# Side-chain swaps in an antibody against a carboxymuconolactone decarboxylase-like protein

The antibody in this tutorial covers a patch of helices and loops on a bacterial carboxymuconolactone decarboxylase-like domain-containing protein. The patch runs from a loop near the N terminus, along the following helix and onto neighbouring helices, and it mixes charged and nonpolar side chains. All structures and binding effects here are model predictions, so experiments might show something different.

Target sequence: MPANDPYSAIYEELIGFVPPRIQHRIRVGLETDPELLEVVEKVREKAMYPDCFDTKTAQLILFAVLISHISPASEYHARGAVRAGATKEELHAVAGLAFLFRGLPAFNLAAEMINKIFDEGSQRDT

Starting antibody Fv, with heavy (VH) and light (VL) variable domains: VH: QVQLVQSGAEVKKPGASVKVSCKAFGYNFTTSNIHWVRQAPGQGLEWVGWIFIFGANTRYAQKFQGRVTMTRDTSISTAYMELSRLRSDDTAVYYCARFPLQRILSGLDYWGQGTMVTVSS VL: DIQMTQSPSSVSASVGDRVTIACQASQSVSDYLNWYQQRPGKAPQLLIYKASRLQSGVPSRFSGSGSGTDFTLTINSLQPEDFATYYCQQSRYLPYTFGGGTKLEIK

In silico complex, binder last:
Amino acid sequence: MPANDPYSAIYEELIGFVPPRIQHRIRVGLETDPELLEVVEKVREKAMYPDCFDTKTAQLILFAVLISHISPASEYHARGAVRAGATKEELHAVAGLAFLFRGLPAFNLAAEMINKIFDEGSQRDT
Amino acid sequence: QVQLVQSGAEVKKPGASVKVSCKAFGYNFTTSNIHWVRQAPGQGLEWVGWIFIFGANTRYAQKFQGRVTMTRDTSISTAYMELSRLRSDDTAVYYCARFPLQRILSGLDYWGQGTMVTVSS
Amino acid sequence: DIQMTQSPSSVSASVGDRVTIACQASQSVSDYLNWYQQRPGKAPQLLIYKASRLQSGVPSRFSGSGSGTDFTLTINSLQPEDFATYYCQQSRYLPYTFGGGTKLEIK
Repeated sequence: MPANDPYSAIYEELIGFVPPRIQHRIRVGLETDPELLEVVEKVREKAMYPDCFDTKTAQLILFAVLISHISPASEYHARGAVRAGATKEELHAVAGLAFLFRGLPAFNLAAEMINKIFDEGSQRDT
Repeated sequence: QVQLVQSGAEVKKPGASVKVSCKAFGYNFTTSNIHWVRQAPGQGLEWVGWIFIFGANTRYAQKFQGRVTMTRDTSISTAYMELSRLRSDDTAVYYCARFPLQRILSGLDYWGQGTMVTVSS
Repeated sequence: DIQMTQSPSSVSASVGDRVTIACQASQSVSDYLNWYQQRPGKAPQLLIYKASRLQSGVPSRFSGSGSGTDFTLTINSLQPEDFATYYCQQSRYLPYTFGGGTKLEIK
């Protein structure tokens, strides 16, 4: 039922798919309170895509924030950063910053996400 | 200088397939999506679909689902659109166009020159 | 699918004129609206993205406005190279859809 979903296209454009938890939030919101979903998405878009940052910078910052919360959502922002031109070195540097204040769990999560993304890119080029 | 260069015109019979290429120059091909848009003679623009270059994910307009396949070869910075089971109403100019991932919601900022596909019996 | 209705379908104008082209969506597309210019025999070129933002290299006489369902492209002080067909396009709902076009002709 994608015809009435105005929220999924930006995820697909940014990271190539819509993460399952986000699919659930959109679906429940559309079925239950579409006005609340619209307000939430407007606020999210405004905050996540500020004009003062290019996409790569915004996604790298979000990656740092989410690995510091040990959030699996960090993967999606690492993907967004890479697709906007971030290098493996840049993502690793961000992981180091998060490590200073959150420790090895953040660094381990970040490293796992980095390898996952760059291993997939290598396989799909063929 | 960003440039998209498409393969040449094609004449096909109904029932055949056509594969149009789109080679990218002047930017990092993997930091973009490629959209395909067609224009029948004397008509407006119609979105066919897109390919996400980094991961090769695709989305197609429903009317083309099952007949269109979009692929890419990052080693030569080239995207492809193949349309099968051609019919006369597929006669159109087919454009590739870039969506840059560096600017979300940026529109299609660079377009190829177009490839005329003529389907006639 | 989101229907995009452009008006007028054609307009005749003189160099130096101010021209306004309207685009209406069948339901809200927020500000996810782009404008393209297409000269005869050429590929479209992006003019305006996100309803009102000017693409790099596009002259400042072009401007876009609107949000939701009603959008406007304005060309101030029309130049000879501006005689072309103009398309709006929504990018909020898949499939992306274009307006039917507005042909701008020299009078």

Numbering is sequential along each chain. Each step makes one or more swaps in the reference, meaning the best design so far. Try to guess each outcome from what the old residue touches.

## Step 1: VH position 50

The swap is W to Y at position 50 of VH, in CDR-H2, where the tryptophan lies against target E12 and E13. The binder with this swap should bind the target less avidly than the reference, according to the model, so W50 stays.

The tyrosine cannot be placed reliably, which leaves the reason uncertain. Its smaller ring may cover this stretch of helix less well.

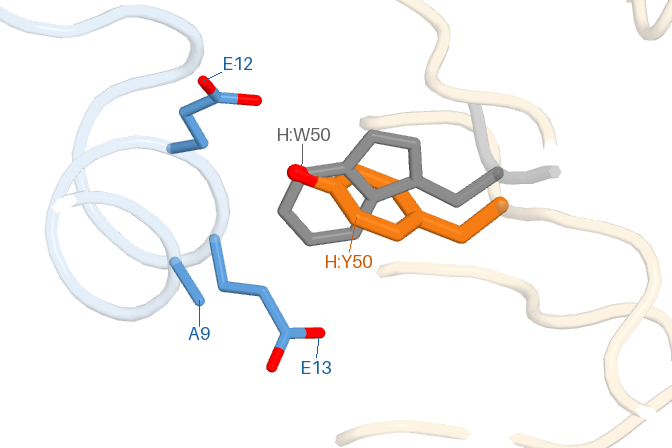
W to Y at VH position 50 near target A9, E12 and E13, with the old side chain gray, the new one orange and target residues blue. Throughout, dashed lines are the polar contacts of just the one model drawn; the text follows the consensus of the predictions, so the two can differ.

## Step 2: VL position 32

The swap is Y to K at position 32 of VL, in CDR-L1. The tyrosine rests on target E45 and hydrogen-bonds to it. Predicted affinity for the target increases, and this variant becomes the reference.

The lysine forms a salt bridge with E45. VL D31 also sits near that glutamate, so a positive charge plausibly eases the repulsion between them. Elsewhere, VL Q27 gains a hydrogen bond to target N4, and VH I104 loses its packing against target T55.

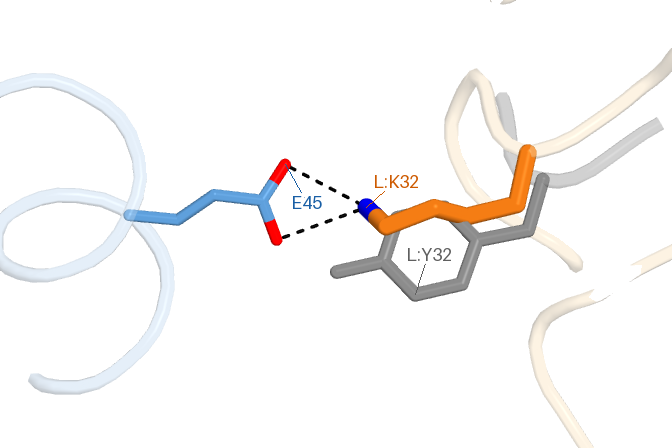
Y to K at VL position 32, beside target E45.

## Step 3: VL position 32

Next comes K to N at position 32 of VL, replacing the lysine that pairs with target E45. The modelled complex holds together far less tightly than the reference, and K32 is kept.

The asparagine has no dependable placement. Being short and neutral, it probably supplies neither the charge of lysine nor the reach of tyrosine.

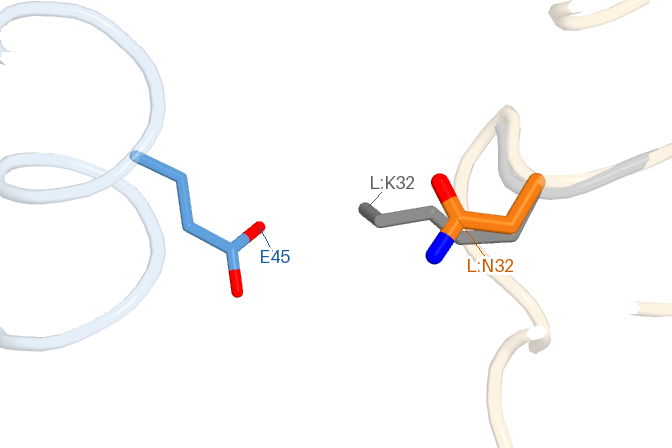
K to N at VL position 32, beside target E45.

## Step 4: VH position 52

The swap is F to A at position 52 of VH, in CDR-H2. The ring touches target E13, L14, I15, G16 and R83. The binder with alanine is expected to bind more avidly than the reference, and takes its place.

Alanine only grazes R83, but the contacts around it change. VH N33 and H35 gain hydrogen bonds to the E13 side chain, and VH N57 trades its bond to the G16 backbone for packing. The ring may have been crowding these neighbours, a reminder that broad contact need not mean a good fit.

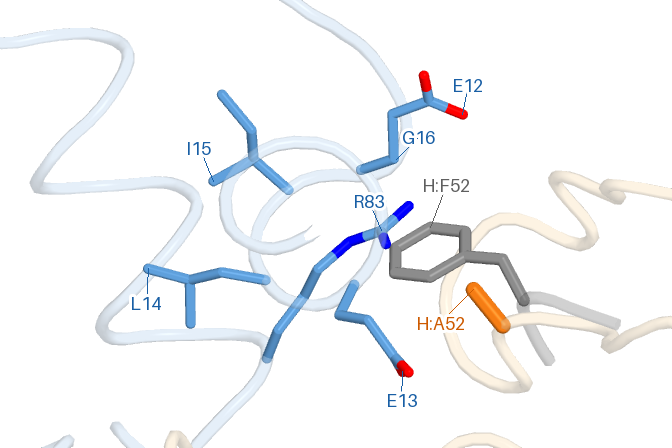
F to A at VH position 52, with target E12 through G16 and R83.

## Step 5: VL positions 53 and 96

This step pairs R to I at position 53 with Y to F at position 96, both in VL. R53, in CDR-L2, forms a salt bridge with target D51, while Y96, in CDR-L3, hydrogen-bonds to target E13. Computed affinity decreases relative to the reference, so neither swap is kept.

Isoleucine hardly reaches D51. Phenylalanine lies against target A9 and E13 but has no hydroxyl, and VH N33 and H35 also lose their bonds to the E13 side chain. Depriving acidic residues of polar partners is the likely cost, though each swap's share is unknown.

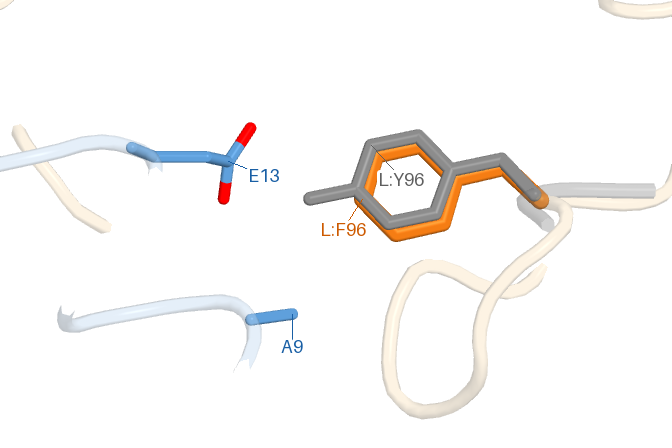
Y to F at VL position 96, with target A9 and E13.

## Step 6: VL positions 92 and 93

In CDR-L3 of VL, the swaps are R to W at position 92 and Y to Q at position 93. R92 touches target P6 and forms a salt bridge with E38, while Y93 covers target N4, D5 and P6. The complex is predicted to be less tight than the reference, which stands.

Tryptophan meets target P6 and Y7, and glutamine keeps the loop contacts while bonding to the N4 backbone. VL K50 gains a salt bridge with target E45, but VL L94 leaves target A9. Losing the E38 pairing may outweigh the gains, although either swap could be responsible.

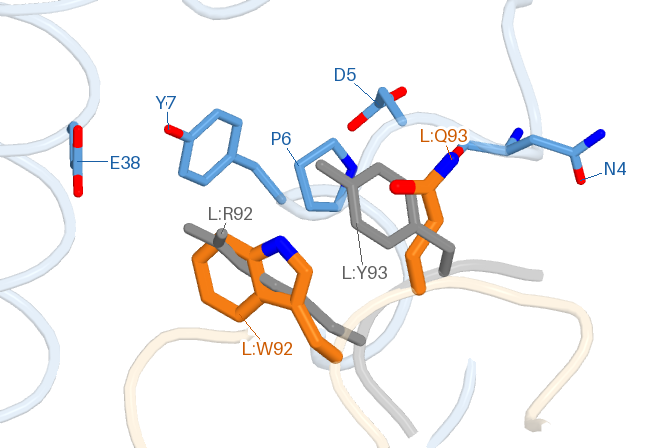
R to W at VL position 92 and Y to Q at VL position 93, with target N4 through Y7 and E38.

## Step 7: VH positions 33 and 57

The VH swaps are N to Y at position 33 and N to Q at position 57. N33, in CDR-H1, hydrogen-bonds to the backbone and side chain of target E13. N57, in CDR-H2, touches target G16 and bonds to R83. This binder is predicted to bind far less avidly than the reference and is set aside.

Tyrosine bonds to R83 and to the target backbone at E12, E13 and G16, and glutamine retains a bond to R83. However, VH H35 loses its bond to E13, VH W50 no longer rests on E13, and VL L94 leaves target A9. The added bulk may displace these neighbours, but this step cannot separate the swaps.

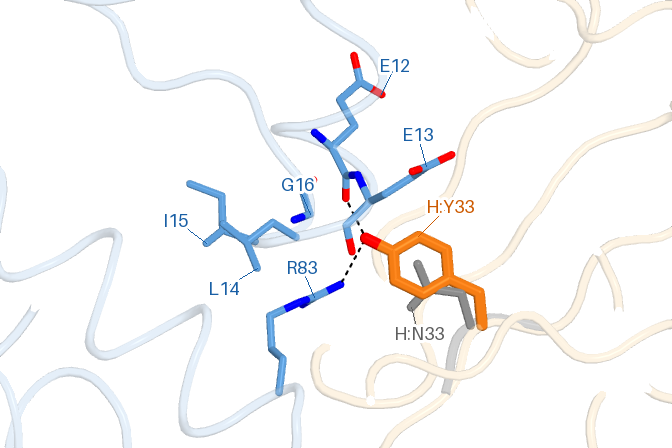
N to Y at VH position 33, with target E12 through G16 and R83.

## Step 8: VH position 103

The swap is R to K at position 103 of VH, in CDR-H3, where arginine only brushes target T55. Predicted affinity is roughly maintained, and the reference keeps R103.

Lysine makes the same glancing contact, which suggests that neither side chain contributes much directly.

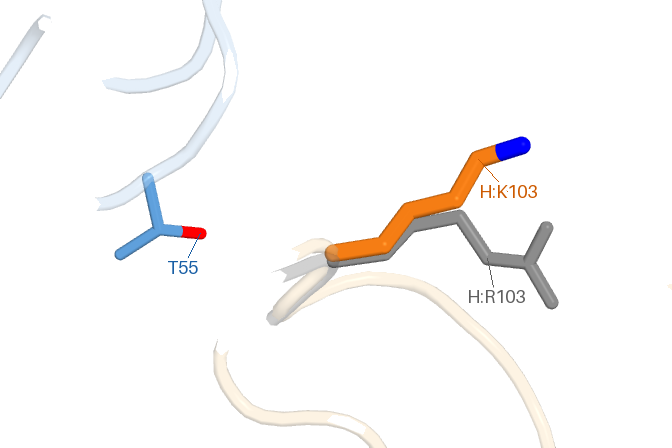
R to K at VH position 103, near target T55.

## Step 9: VH position 30

The swap is T to G at position 30 of VH, in CDR-H1. The threonine has only faint contact with target R83. The modelled complex is about as tight as the reference, so T30 stays.

Glycine is similarly peripheral to R83, and there was probably little interaction to lose.

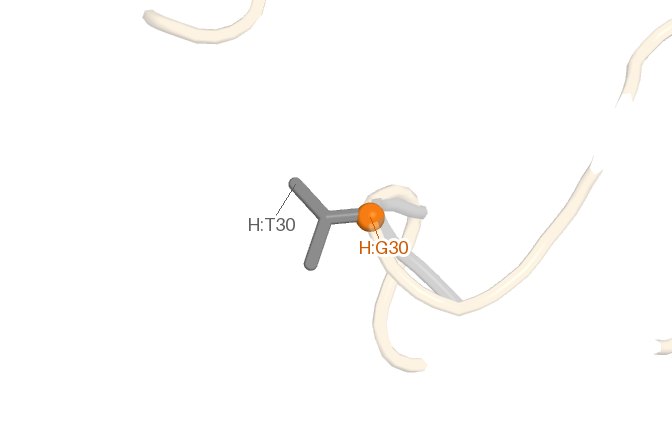
T to G at VH position 30, with no target residue close enough to draw.

## Step 10: VH positions 54 and 57

In CDR-H2 of VH, the swaps are F to Y at position 54 and N to D at position 57. F54 lies against target V82, R83, I117 and G121, while N57 touches target G16 and bonds to R83. The binder with both swaps is expected to bind more avidly, and it becomes the reference.

Aspartate forms a salt bridge with R83. Tyrosine retains only the V82 and R83 contacts, and VH I104 loses contact with target E13. The new charge pair is a plausible source of the gain, but neither swap is tested alone.

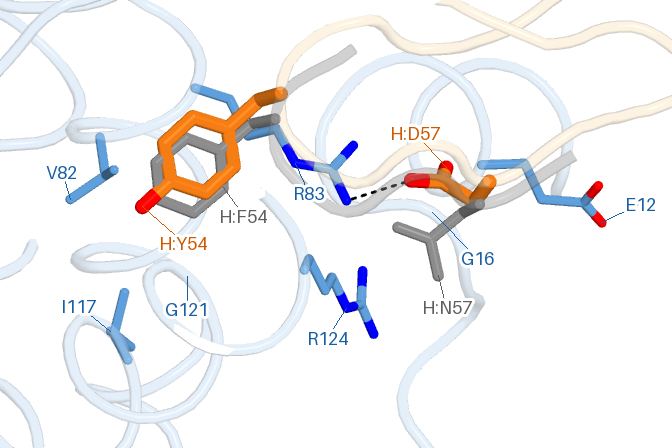
F to Y at VH position 54 and N to D at VH position 57, with target residues including G16, V82, R83, I117 and G121.

## Step 11: VH position 33

Here N to Y at position 33 of VH is made alone. In the current reference, the asparagine bonds to the backbone of target E13. The computed complex is far less tight than the reference, so N33 remains.

Tyrosine rests on E13 and bonds to target R83 and the backbone of E12 and E13, while VH H35 again loses its E13 bond. New packing of VH D57 on target G16 and VH L101 on target A84 does not compensate. The ring seems too large for this site and could account for much of the loss in step 7.

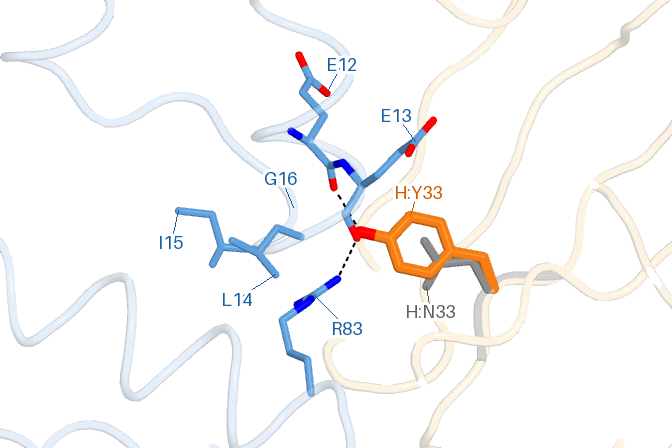
N to Y at VH position 33, near target E12 through G16 and R83.

## Step 12: VH position 35

The swap is H to K at position 35 of VH, in CDR-H1, where histidine hydrogen-bonds to target E13. Modelled affinity holds at about the level of the reference, and H35 is retained.

Lysine forms a salt bridge with E13, while VH L105 loses contact with target I10. These changes may cancel, or the cost of removing water from the lysine may offset its attraction.

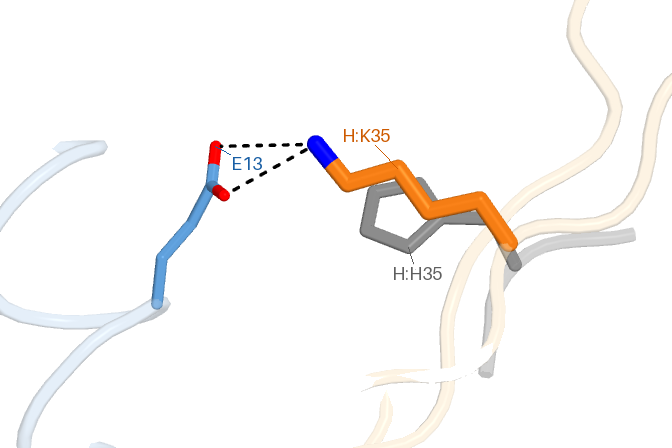
H to K at VH position 35, beside target E13.

## Step 13: VL position 93

The swap is Y to N at position 93 of VL, whose ring spans target N4, D5 and P6. The binder with asparagine is predicted to bind less avidly than the reference, so Y93 stays.

Asparagine reaches only P6, although VL Y96 picks up contact with target A9. A broad ring appears to suit this loop better than a small amide, which is also consistent with step 6.

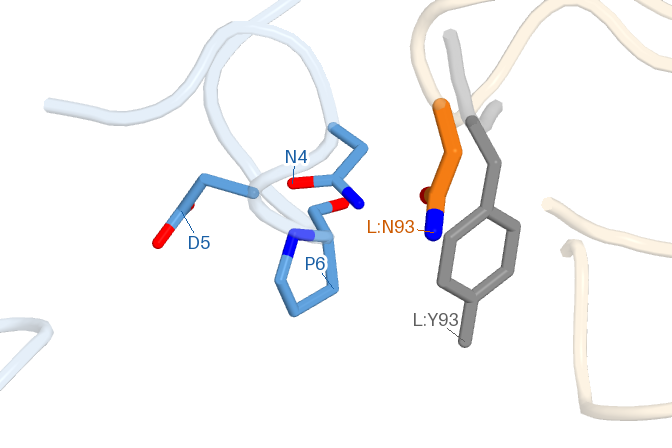
Y to N at VL position 93, with target N4, D5 and P6.

## Step 14: VH position 102 and VL position 94

The swaps are Q to W at position 102 of VH and L to T at position 94 of VL. Q102, in CDR-H3, bonds through its backbone to target T55 and through its side chain to the backbone of target A84. L94, in CDR-L3, rests on target A9. Predicted affinity decreases against the reference, and both swaps are dropped.

Tryptophan preserves the T55 bonds but loses the A84 bond, and threonine makes no lasting target contact. VH H35 loses its bond to target E13, while VH I104 gains packing on E13 and T55. Either swap could explain the decline.

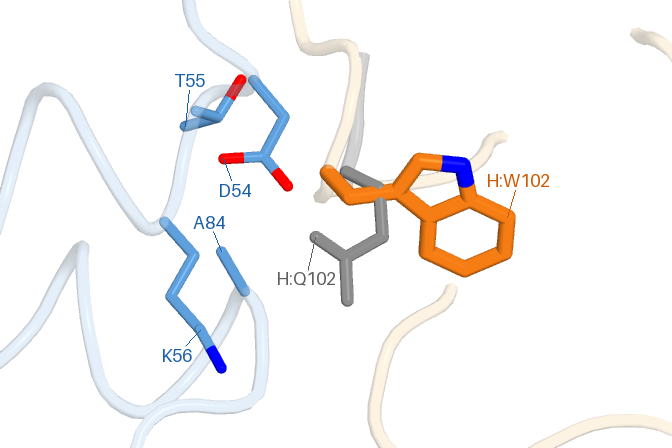
Q to W at VH position 102, with target D54, T55, K56 and A84.

## Step 15: VH position 33

The swap is N to R at position 33 of VH, replacing the asparagine bonded to the backbone of target E13. The complex is predicted to hold far less tightly than the reference, and N33 is kept.

Arginine lies against E13 and forms a salt bridge with it, but the backbone bond disappears. VH H35 also loses E13, and VL L94 loses target A9. As with tyrosine, bulk probably disturbs the surrounding contacts, even though the charge is complementary.

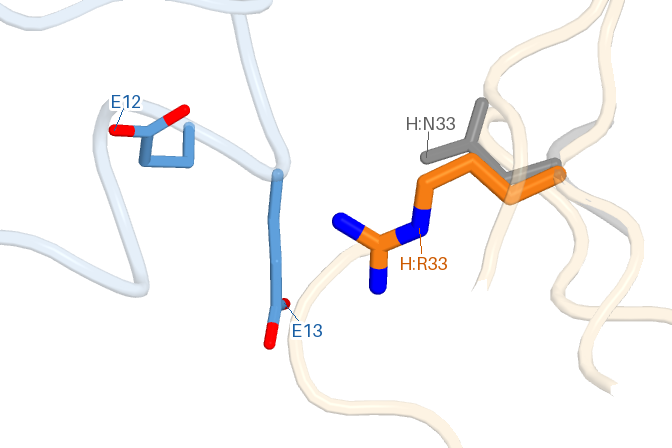
N to R at VH position 33, with target E12 and E13.

## The resulting design

The best design is the reference from step 10, predicted to bind far better than the start. It carries Y to K at position 32 of VL and, in VH, F to A at position 52, F to Y at position 54 and N to D at position 57.

Final sequence: VH: QVQLVQSGAEVKKPGASVKVSCKAFGYNFTTSNIHWVRQAPGQGLEWVGWIAIYGADTRYAQKFQGRVTMTRDTSISTAYMELSRLRSDDTAVYYCARFPLQRILSGLDYWGQGTMVTVSS VL: DIQMTQSPSSVSASVGDRVTIACQASQSVSDKLNWYQQRPGKAPQLLIYKASRLQSGVPSRFSGSGSGTDFTLTINSLQPEDFATYYCQQSRYLPYTFGGGTKLEIK

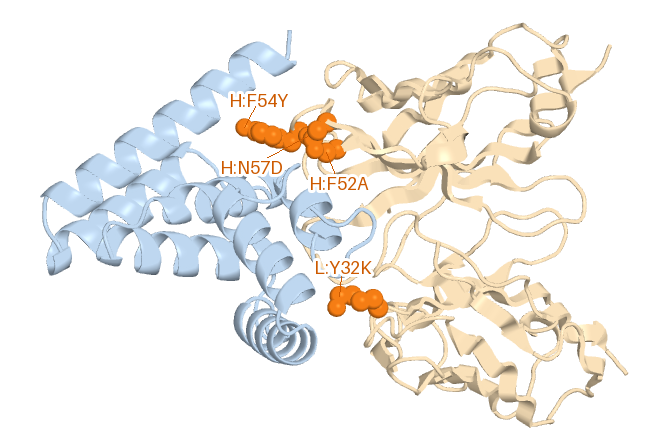
The whole final complex, with the target pale blue, the binder pale orange and side chains that differ from the start as orange spheres.

## What this target wants from a binder

The predictions favor a closely fitted setting for target E13, with VH N33 bonding to its backbone, VH H35 and VL Y96 bonding to its side chain, and VH W50 and F99 lying against it. Nearby, they prefer alanine to phenylalanine at VH 52 and tolerate lysine at VH 35.

Around that centre, the favored design matches charges: VL K32 with target E45, VL R53 with D51, VL R92 with E38, VH R59 with E12 and VH D57 with R83. Of these, only position 32 is tested alone. It also places aromatic VL Y93 on the target's N-terminal loop, VL L94 on A9 and VH Y54 on V82 and R83. CDR-H3 holds target T55 through backbone bonds, while its nonpolar L101, I104 and L105 together cover target I10, L14 and Y49.

The predictions argue most strongly against bulky residues at VH 33 and a short, neutral one at VL 32. They also disfavor shrinking VH W50 or VL Y93, and are largely indifferent to the swaps tried at VH 30 and 103. On this surface, judge each new contact together with what it costs its neighbours, especially those around target E13.